Minibinder variants against signal peptidase I

The binder covered a mixed surface on signal peptidase I from the Terrabacteria group: strands bearing aliphatic and charged side chains, neighbouring polar and aromatic loops, and a short helical stretch. The binder itself was a 79-residue miniprotein with two helices joined by a loop. All complex structures were predicted, and effects on binding were judged from the computed interfaces, with nothing measured.

Target sequence: KISKSLNHLKSGDVIVFHQNSNNDFIKRLIGKPGDHIEYKNDKLYINKNYIKEPYLDYNKKMNNSSENLTEDFNVSNIKGSKNKMIIPKDKYLVLGDNRTNSIDSRYSEVGLISKKQIVGKVILRFWPFNDMKYNFNR

Starting binder: GLTEEEKEEIQEQIEKVEAALKDLDEKYRENMEALEELKKAYPQRESKKDIEDMMIGVEKNYLKIKNRLEKRLKKLKAQ

Backbone model:
């Protein structure tokens, strides 16, 4: 199910976008206009705050390499950034969850994508585990 | 034994956990159905790979939470 409403795109949303006239990609939105994005030592920093990426937990568990799942980079390394550390207006940074095997913003074929490229947001319903107190008193 | 008050508290906790399991199963089913539909709509190699990776993530998260809730439920019912 795809929502065509793009009013409240957030870091962590899964989106479908036109990579070109023949290809649609489905990737996770990591950064939106105005965000300072940096990956360092396999950790995501948005506006210098550490942000957990629970959607990578399984891939990290299965990674038998000593290398990072996500290599170090920042927005200035990404095509479309104009060598700035802040995501420009109307631009978004997207990454696939399979970080070592994903053609996404880190590749020049994709770069930062514009809002016009976005087809929609994939609607997924996550369980809000933090609100659970079912066994609080045993 | 347990007092009547203690039995009532345990029963309330059981009902909350059972409701949580039902809601969890529903969300899991809805997510997997949405991803299956998406895979049909976007069969290209890169898209399919991304969707399949997401399906794995949804399943593993579901099983983690389900196992925790079922364990809690079993303990409550053994009282």
């Amino acid at each position: 199910k795809i929502s065509k409403s793009l009013n409240h795109l957030k870091s962590g949303d899964v989106i479908v976008f036109h990579q070109n006239s023949n290809n649609d990609f489905i990737k996770r939105l990591i950064g939106k206009p105005g965000d300072h994005i940096e990956y360092k030592n396999d950790k995501l920093y948005i506006n210098k705050n550490y942000i957990k990426e629970p959607y990578l937990d399984y891939n990290k568990k299965m990674n038998n390499s000593s290398e990072n799942l996500t290599e170090d980079f920042n927005v200035s390394n990404i095509k479309g950034s104009k060598n700035k550390m802040i995501i420009p207006k109307d631009k978004y940074l997207v990454l696939g969850d399979n970080r070592t095997n994903s053609i996404d913003s880190r590749y020049s074929e994709v770069g930062l994508i514009s809002k016009k490229q976005i087809v929609g947001k994939v609607i997924l319903r996550f369980w809000p585990f933090n609100d659970m107190k079912y066994n609080f008193n045993r | 034994g347990l007092t009547e008050e203690e039995k009532e508290e345990i029963q309330e906790q059981i009902e909350k956990v059972e409701a949580a399991l039902k809601d969890l199963d529903e969300k899991y089913r809805e997510n997997m159905e949405a991803l299956e539909e998406l895979k049909k709509a976007y069969p290209q190699r890169e898209s399919k790979k991304d969707i399949e990776d997401m399906m794995i993530g949804v399943e593993k998260n579901y099983l983690k939470i389900k196992n925790r809730l079922e364990k809690r439920l079993k303990k409550l019912k053994a009282q």

Trial 1 made N31H in binder helix 1, where the asparagine lay against target L124 and R125 and hydrogen-bonded to the R125 backbone. Given this mutation, the binder was predicted to bind worse, and the start remained the running best. Histidine kept those interactions and added target F126, but binder K27 lost contact with target R125, and binder D50 with target I26. The larger ring may have disturbed the surrounding fit.

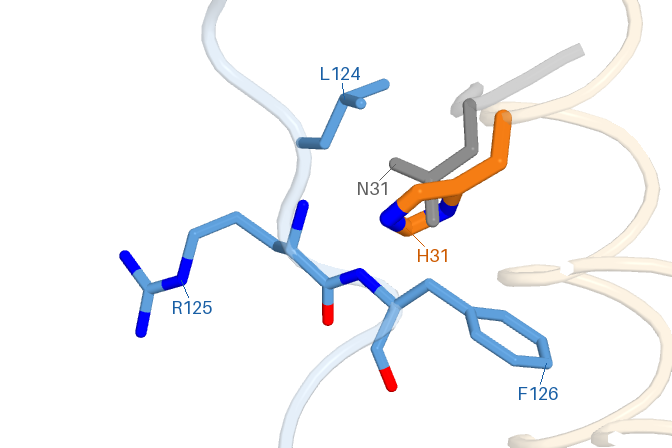
N31H beside target L124, R125 and F126, with the old side chain in gray, the new one in orange and target residues in blue. The close-ups each come from a single predicted structure, whose polar contacts are dashed; the discussion ignores those that don't recur across predictions.

Trial 2 examined K60Y in helix 2, where the lysine touched only target Y58. Predicted binding was greatly enhanced, and this variant became the running best. Tyrosine lay across target D57, Y58 and K61, while binder N61 gained a hydrogen bond to the backbone of target P54. The broad, rigid ring probably covered this helical patch better than a flexible lysine could.

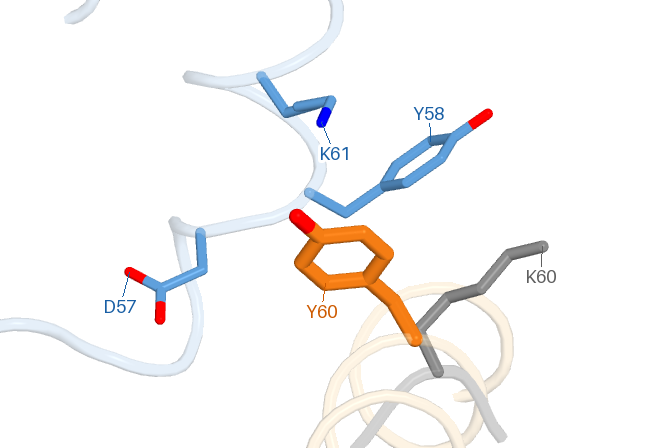
K60Y with target D57, Y58 and K61.

Trial 3 put L35P into helix 1, replacing a leucine that rested against target L124. Computed affinity decreased relative to the running best, so leucine stayed. Proline made no lasting target contact. Although binder D50 gained interactions with target I26, binder E30, L38 and D53 each lost an interaction. Proline lacks the backbone NH that a helix uses for hydrogen bonding, so it likely strained the helix as well as removing a nonpolar contact.

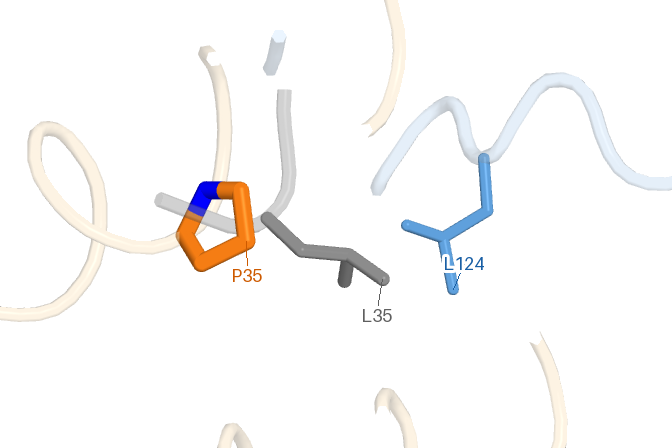
L35P with target L124.

Trial 4 introduced V58M in helix 2, where valine touched target W127. The mutation pushed predicted binding upward and was carried forward with K60Y. Methionine kept the W127 contact and also reached target L124. Its longer, flexible side chain presumably filled nonpolar space that valine could not reach.

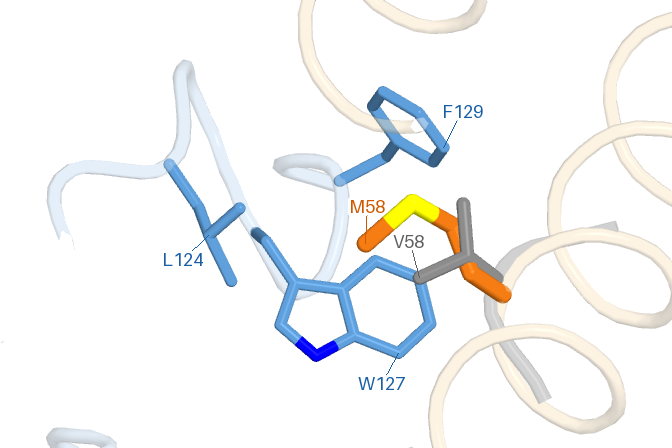
V58M with target L124, W127 and F129.

Trial 5 tested R68M in helix 2, at an arginine that only grazed target D131 and Y134. For this variant, modelled binding persisted about unchanged, and the running best remained V58M/K60Y. Methionine found no regular partner, while binder N31 gained contact with target R125. The arginine had apparently been too peripheral for its charge to matter much.

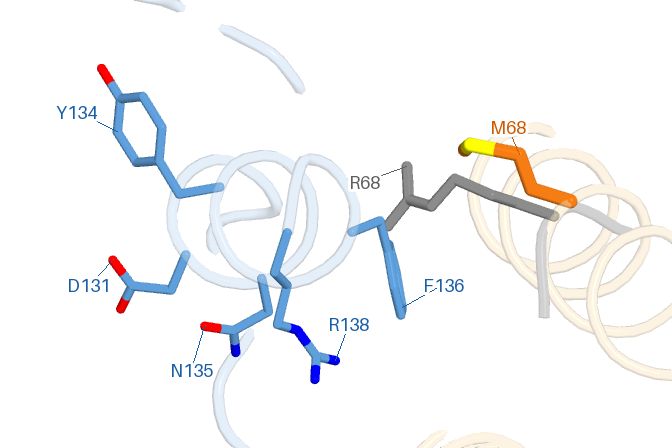
R68M with target D131, Y134 and F136.

Trial 6 returned to binder position 31 with N31L. In the running best, the asparagine touched target L124 and hydrogen-bonded to the R125 backbone. With leucine there, the binder was expected to bind worse, and the mutation was dropped. Leucine contacted target L124, W127 and F129 but gave up the hydrogen bond, and binder K27 and E30 stopped packing against target R125. Histidine had kept the bond and still fared worse, so the compact size and polarity of asparagine probably mattered together.

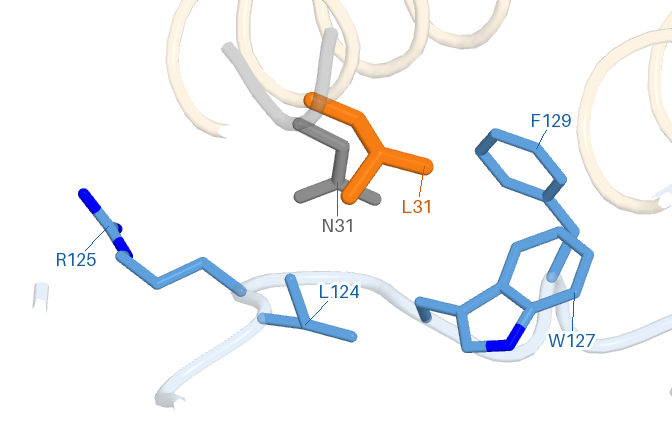
N31L with target L124, R125, W127 and F129.

Trial 7 examined A20L in helix 1, where alanine sat against target Y134 and F136. Predicted binding was essentially unaffected, and alanine was retained. Leucine touched only Y134. Binder L24 and K27 gained contact with target W127, while binder K16 and V17 lost target F136 and binder D23 lost its hydrogen bond to Y134. The added bulk seemed to trade one set of contacts for another.

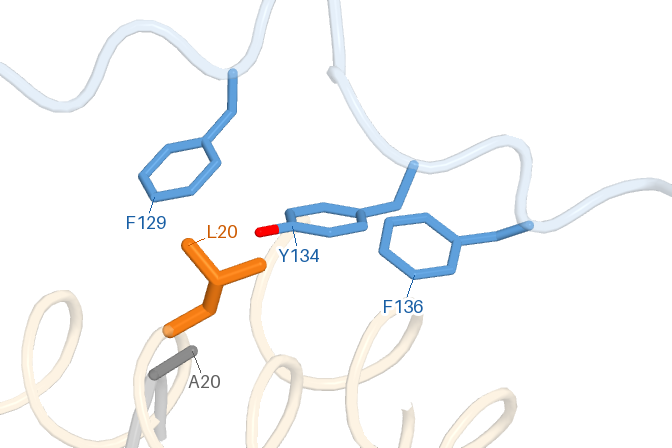
A20L with target F129, Y134 and F136.

Trial 8 placed D50L in helix 2, replacing an aspartate that lay against target K27 and formed a salt bridge with it. Computed affinity fell sharply relative to the running best, which was kept. Leucine only brushed target I26 and K27, and binder Q44 and E46 lost their hydrogen bonds to the backbones of target N22 and I103. Removing a charged partner from the lysine probably loosened this whole polar cluster, and new contacts at target F129 did not compensate.

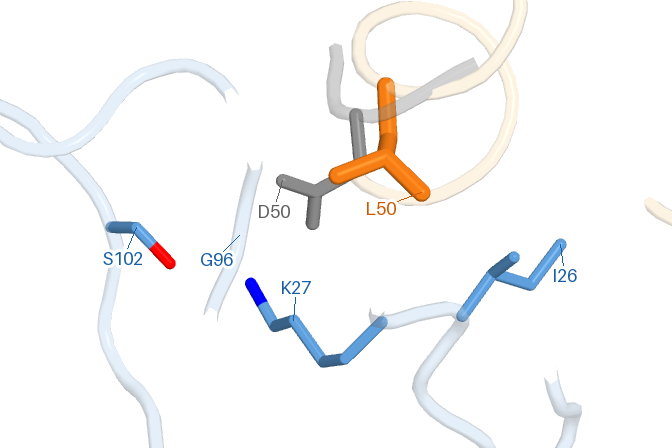
D50L with target I26, K27, G96 and S102.

Trial 9 made E30Q in helix 1, where glutamate leaned on target R125 and formed a salt bridge with it. Basically, the mutation moved predicted binding nowhere, and it was not kept. Glutamine stayed against R125 and hydrogen-bonded to it, suggesting that a neutral polar partner served this arginine about as well as a charged one.

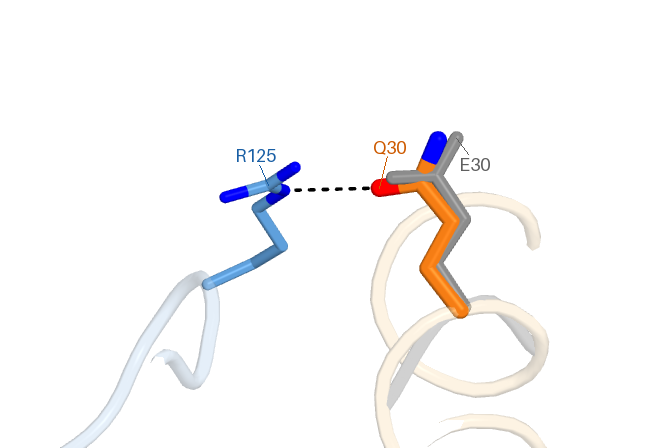
E30Q with target R125.

Trial 10 tested Y60V, at the binder tyrosine that spanned target D57, Y58 and K61. For this variant, modelled binding deteriorated greatly, so tyrosine stayed. Valine reached only Y58, as the original lysine had, and several helix 1 contacts shifted. With both a long charged residue and a small nonpolar one faring poorly, broad coverage of the patch was the likeliest source of tyrosine's advantage.

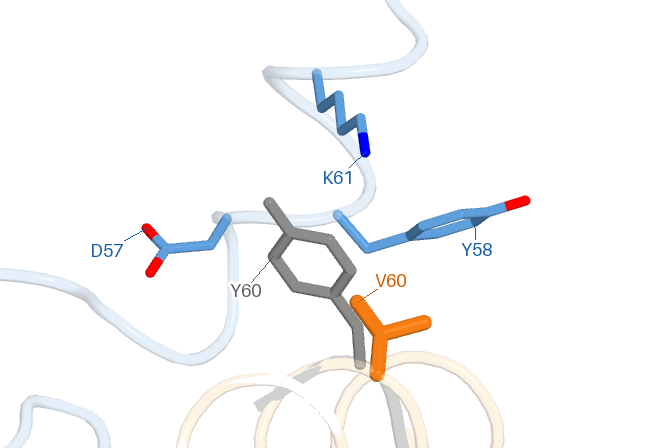
Y60V with target D57, Y58 and K61.

Trial 11 introduced M58L, where the binder methionine contacted target L124 and W127. Given leucine, the binder was predicted to bind about the same, and methionine was retained. Leucine kept W127 and exchanged L124 for target F129. Taken with the valine result, this suggested that the position needed enough nonpolar reach to engage a neighbour of W127, and that either neighbour would do.

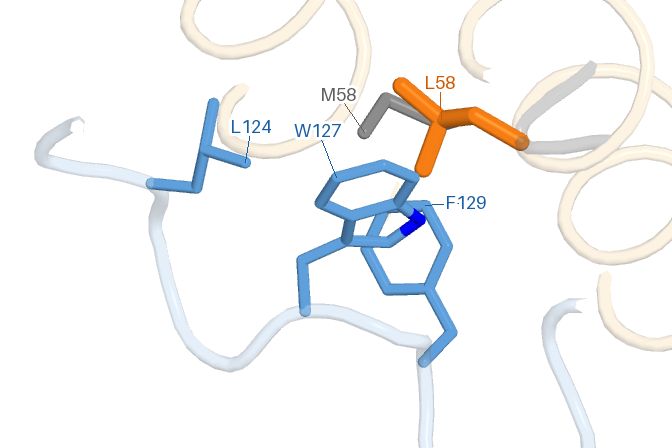
M58L with target L124, W127 and F129.

Trial 12 examined K27E in binder helix 1. This lysine touched target R125 and F126, with its positive charge close to those of target R125 and K133. Predicted binding was little affected, and the mutation was set aside. Glutamate kept the packing and hydrogen-bonded to target Y134, while binder D23 lost its own bond to that tyrosine. The contacts did not explain why relieving the charge repulsion brought no benefit.

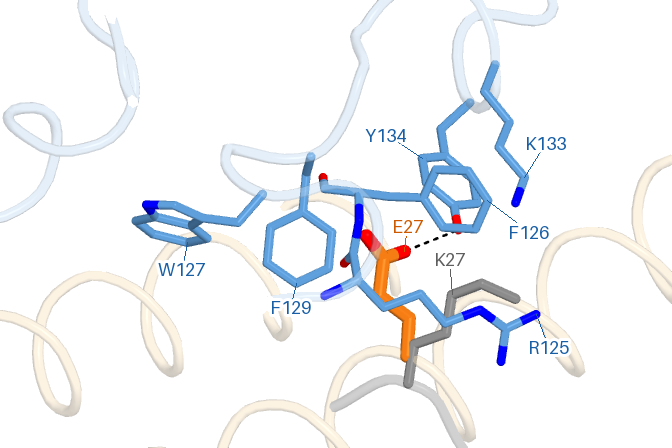
Binder K27E with target R125, F126, K133 and Y134.

Trial 13 put L38V into helix 1, where leucine nestled among target I2, I26 and V122. Computed affinity roughly matched that of the running best, which stayed as it was. Valine touched the same residues, and contacts earlier in the helix shifted toward target W127. This aliphatic patch appeared to accept a shorter nonpolar side chain.

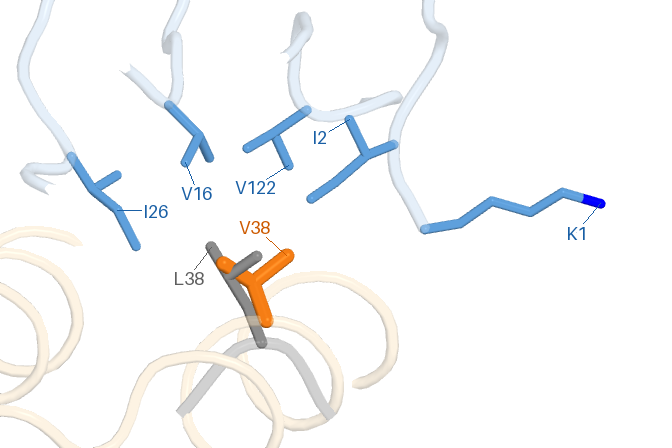
L38V with target I2, I26 and V122.

Trial 14 made S47L near the start of helix 2, where serine hydrogen-bonded to the backbone of target D24. The mutation pushed predicted binding downward and was dropped. Leucine lay against target D24 and I26, but the hydrogen bond was gone. Binder E46 also lost its salt bridge to target K27 and its contact with target F25, and binder Q44 lost its bond to target N22. A small polar residue probably let this end of the helix sit close to the target strand.

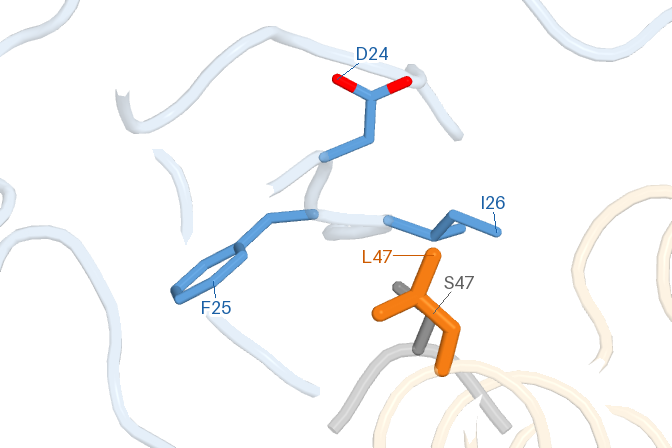
S47L with target D24, F25 and I26.

Trial 15 tested K49Q in helix 2. The lysine touched target N101, hydrogen-bonded to its backbone and sat near the like charge of target K27. For this variant, modelled binding held about level, and lysine was kept. Glutamine had no persistent target contact. Losing the N101 interactions may have offset the relief of repulsion, or neither may have mattered much.

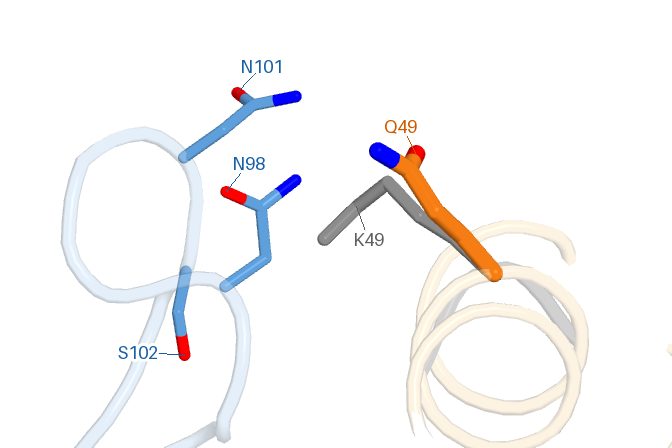
K49Q with target N98, N101 and S102.

Trial 16 introduced K64Q in helix 2, at a lysine that formed a salt bridge with target D57. With glutamine, the binder was expected to bind much as before, and the running best was unchanged. The new side chain made no stable target contact, and binder L24 and Y28 picked up target W127. The bridge was perhaps worth little, as is common for ion pairs exposed to water.

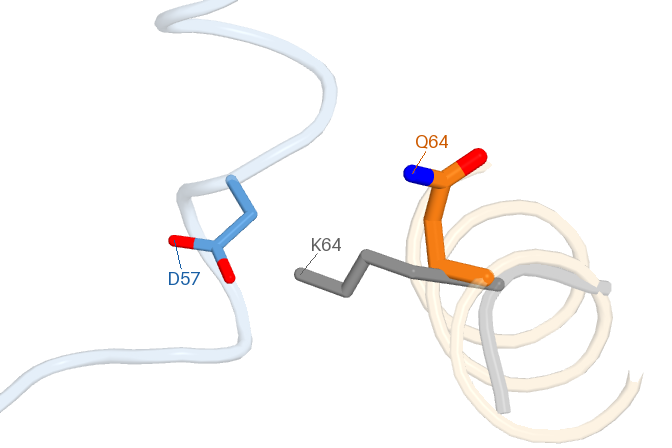
K64Q with target D57.

Trial 17 examined Y62V in helix 2, where the tyrosine had no consistent contact with the target. Predicted binding was about the same, and the mutation was not carried forward. Valine did not engage the target either, so the position probably contributed little to the interface.

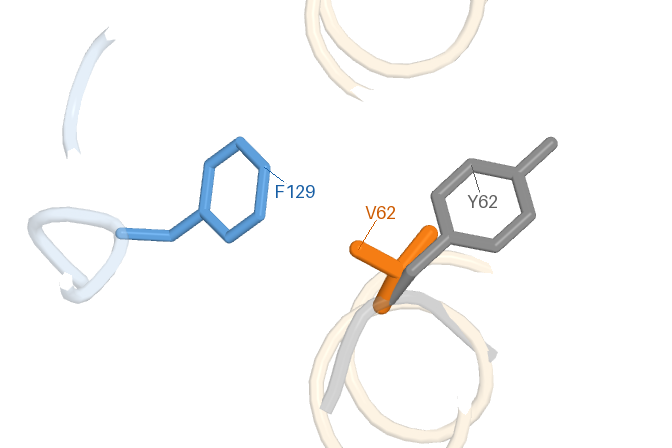
Y62V with target F129.

The best design overall was V58M/K60Y. It had a confidently modelled interface and was predicted to bind far better than the start.

Final binder: GLTEEEKEEIQEQIEKVEAALKDLDEKYRENMEALEELKKAYPQRESKKDIEDMMIGMEYNYLKIKNRLEKRLKKLKAQ

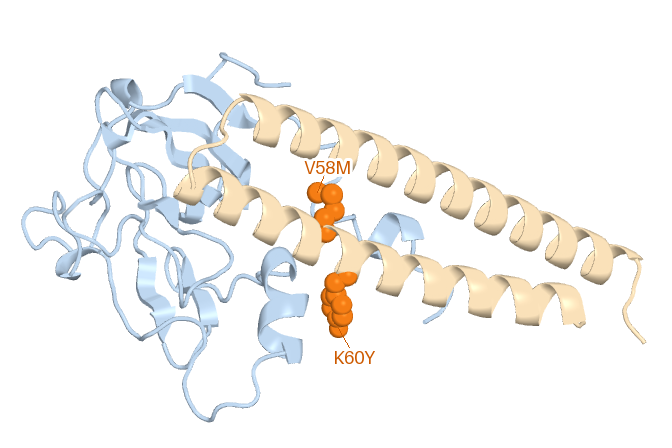
The whole final complex, with the target in pale blue, the binder in pale orange and the side chains changed by V58M/K60Y as orange spheres.

For this target, the predictions favored a broad aromatic side chain at binder position 60, with tyrosine covering target D57, Y58 and K61. At binder position 58 they favored a nonpolar residue longer than valine, either methionine or leucine, beside target W127. They also favored keeping specific polar residues on the binder: above all D50, paired with target K27, and then the compact S47 and N31, bonded to the backbones of target D24 and R125. Binder L35 suited target L124, although proline, the only alternative tried, could not separate the value of that contact from the value of an intact helix.

Binder positions 20, 27, 30, 38, 49, 62, 64 and 68 each tolerated the substitution tried, so a salt bridge in the model did not by itself mark an important position. The changes the predictions disfavored were proline within helix 1, lysine or valine at position 60, histidine at position 31, and leucine in place of the polar residues at positions 31, 47 and 50, even where it added nonpolar contacts.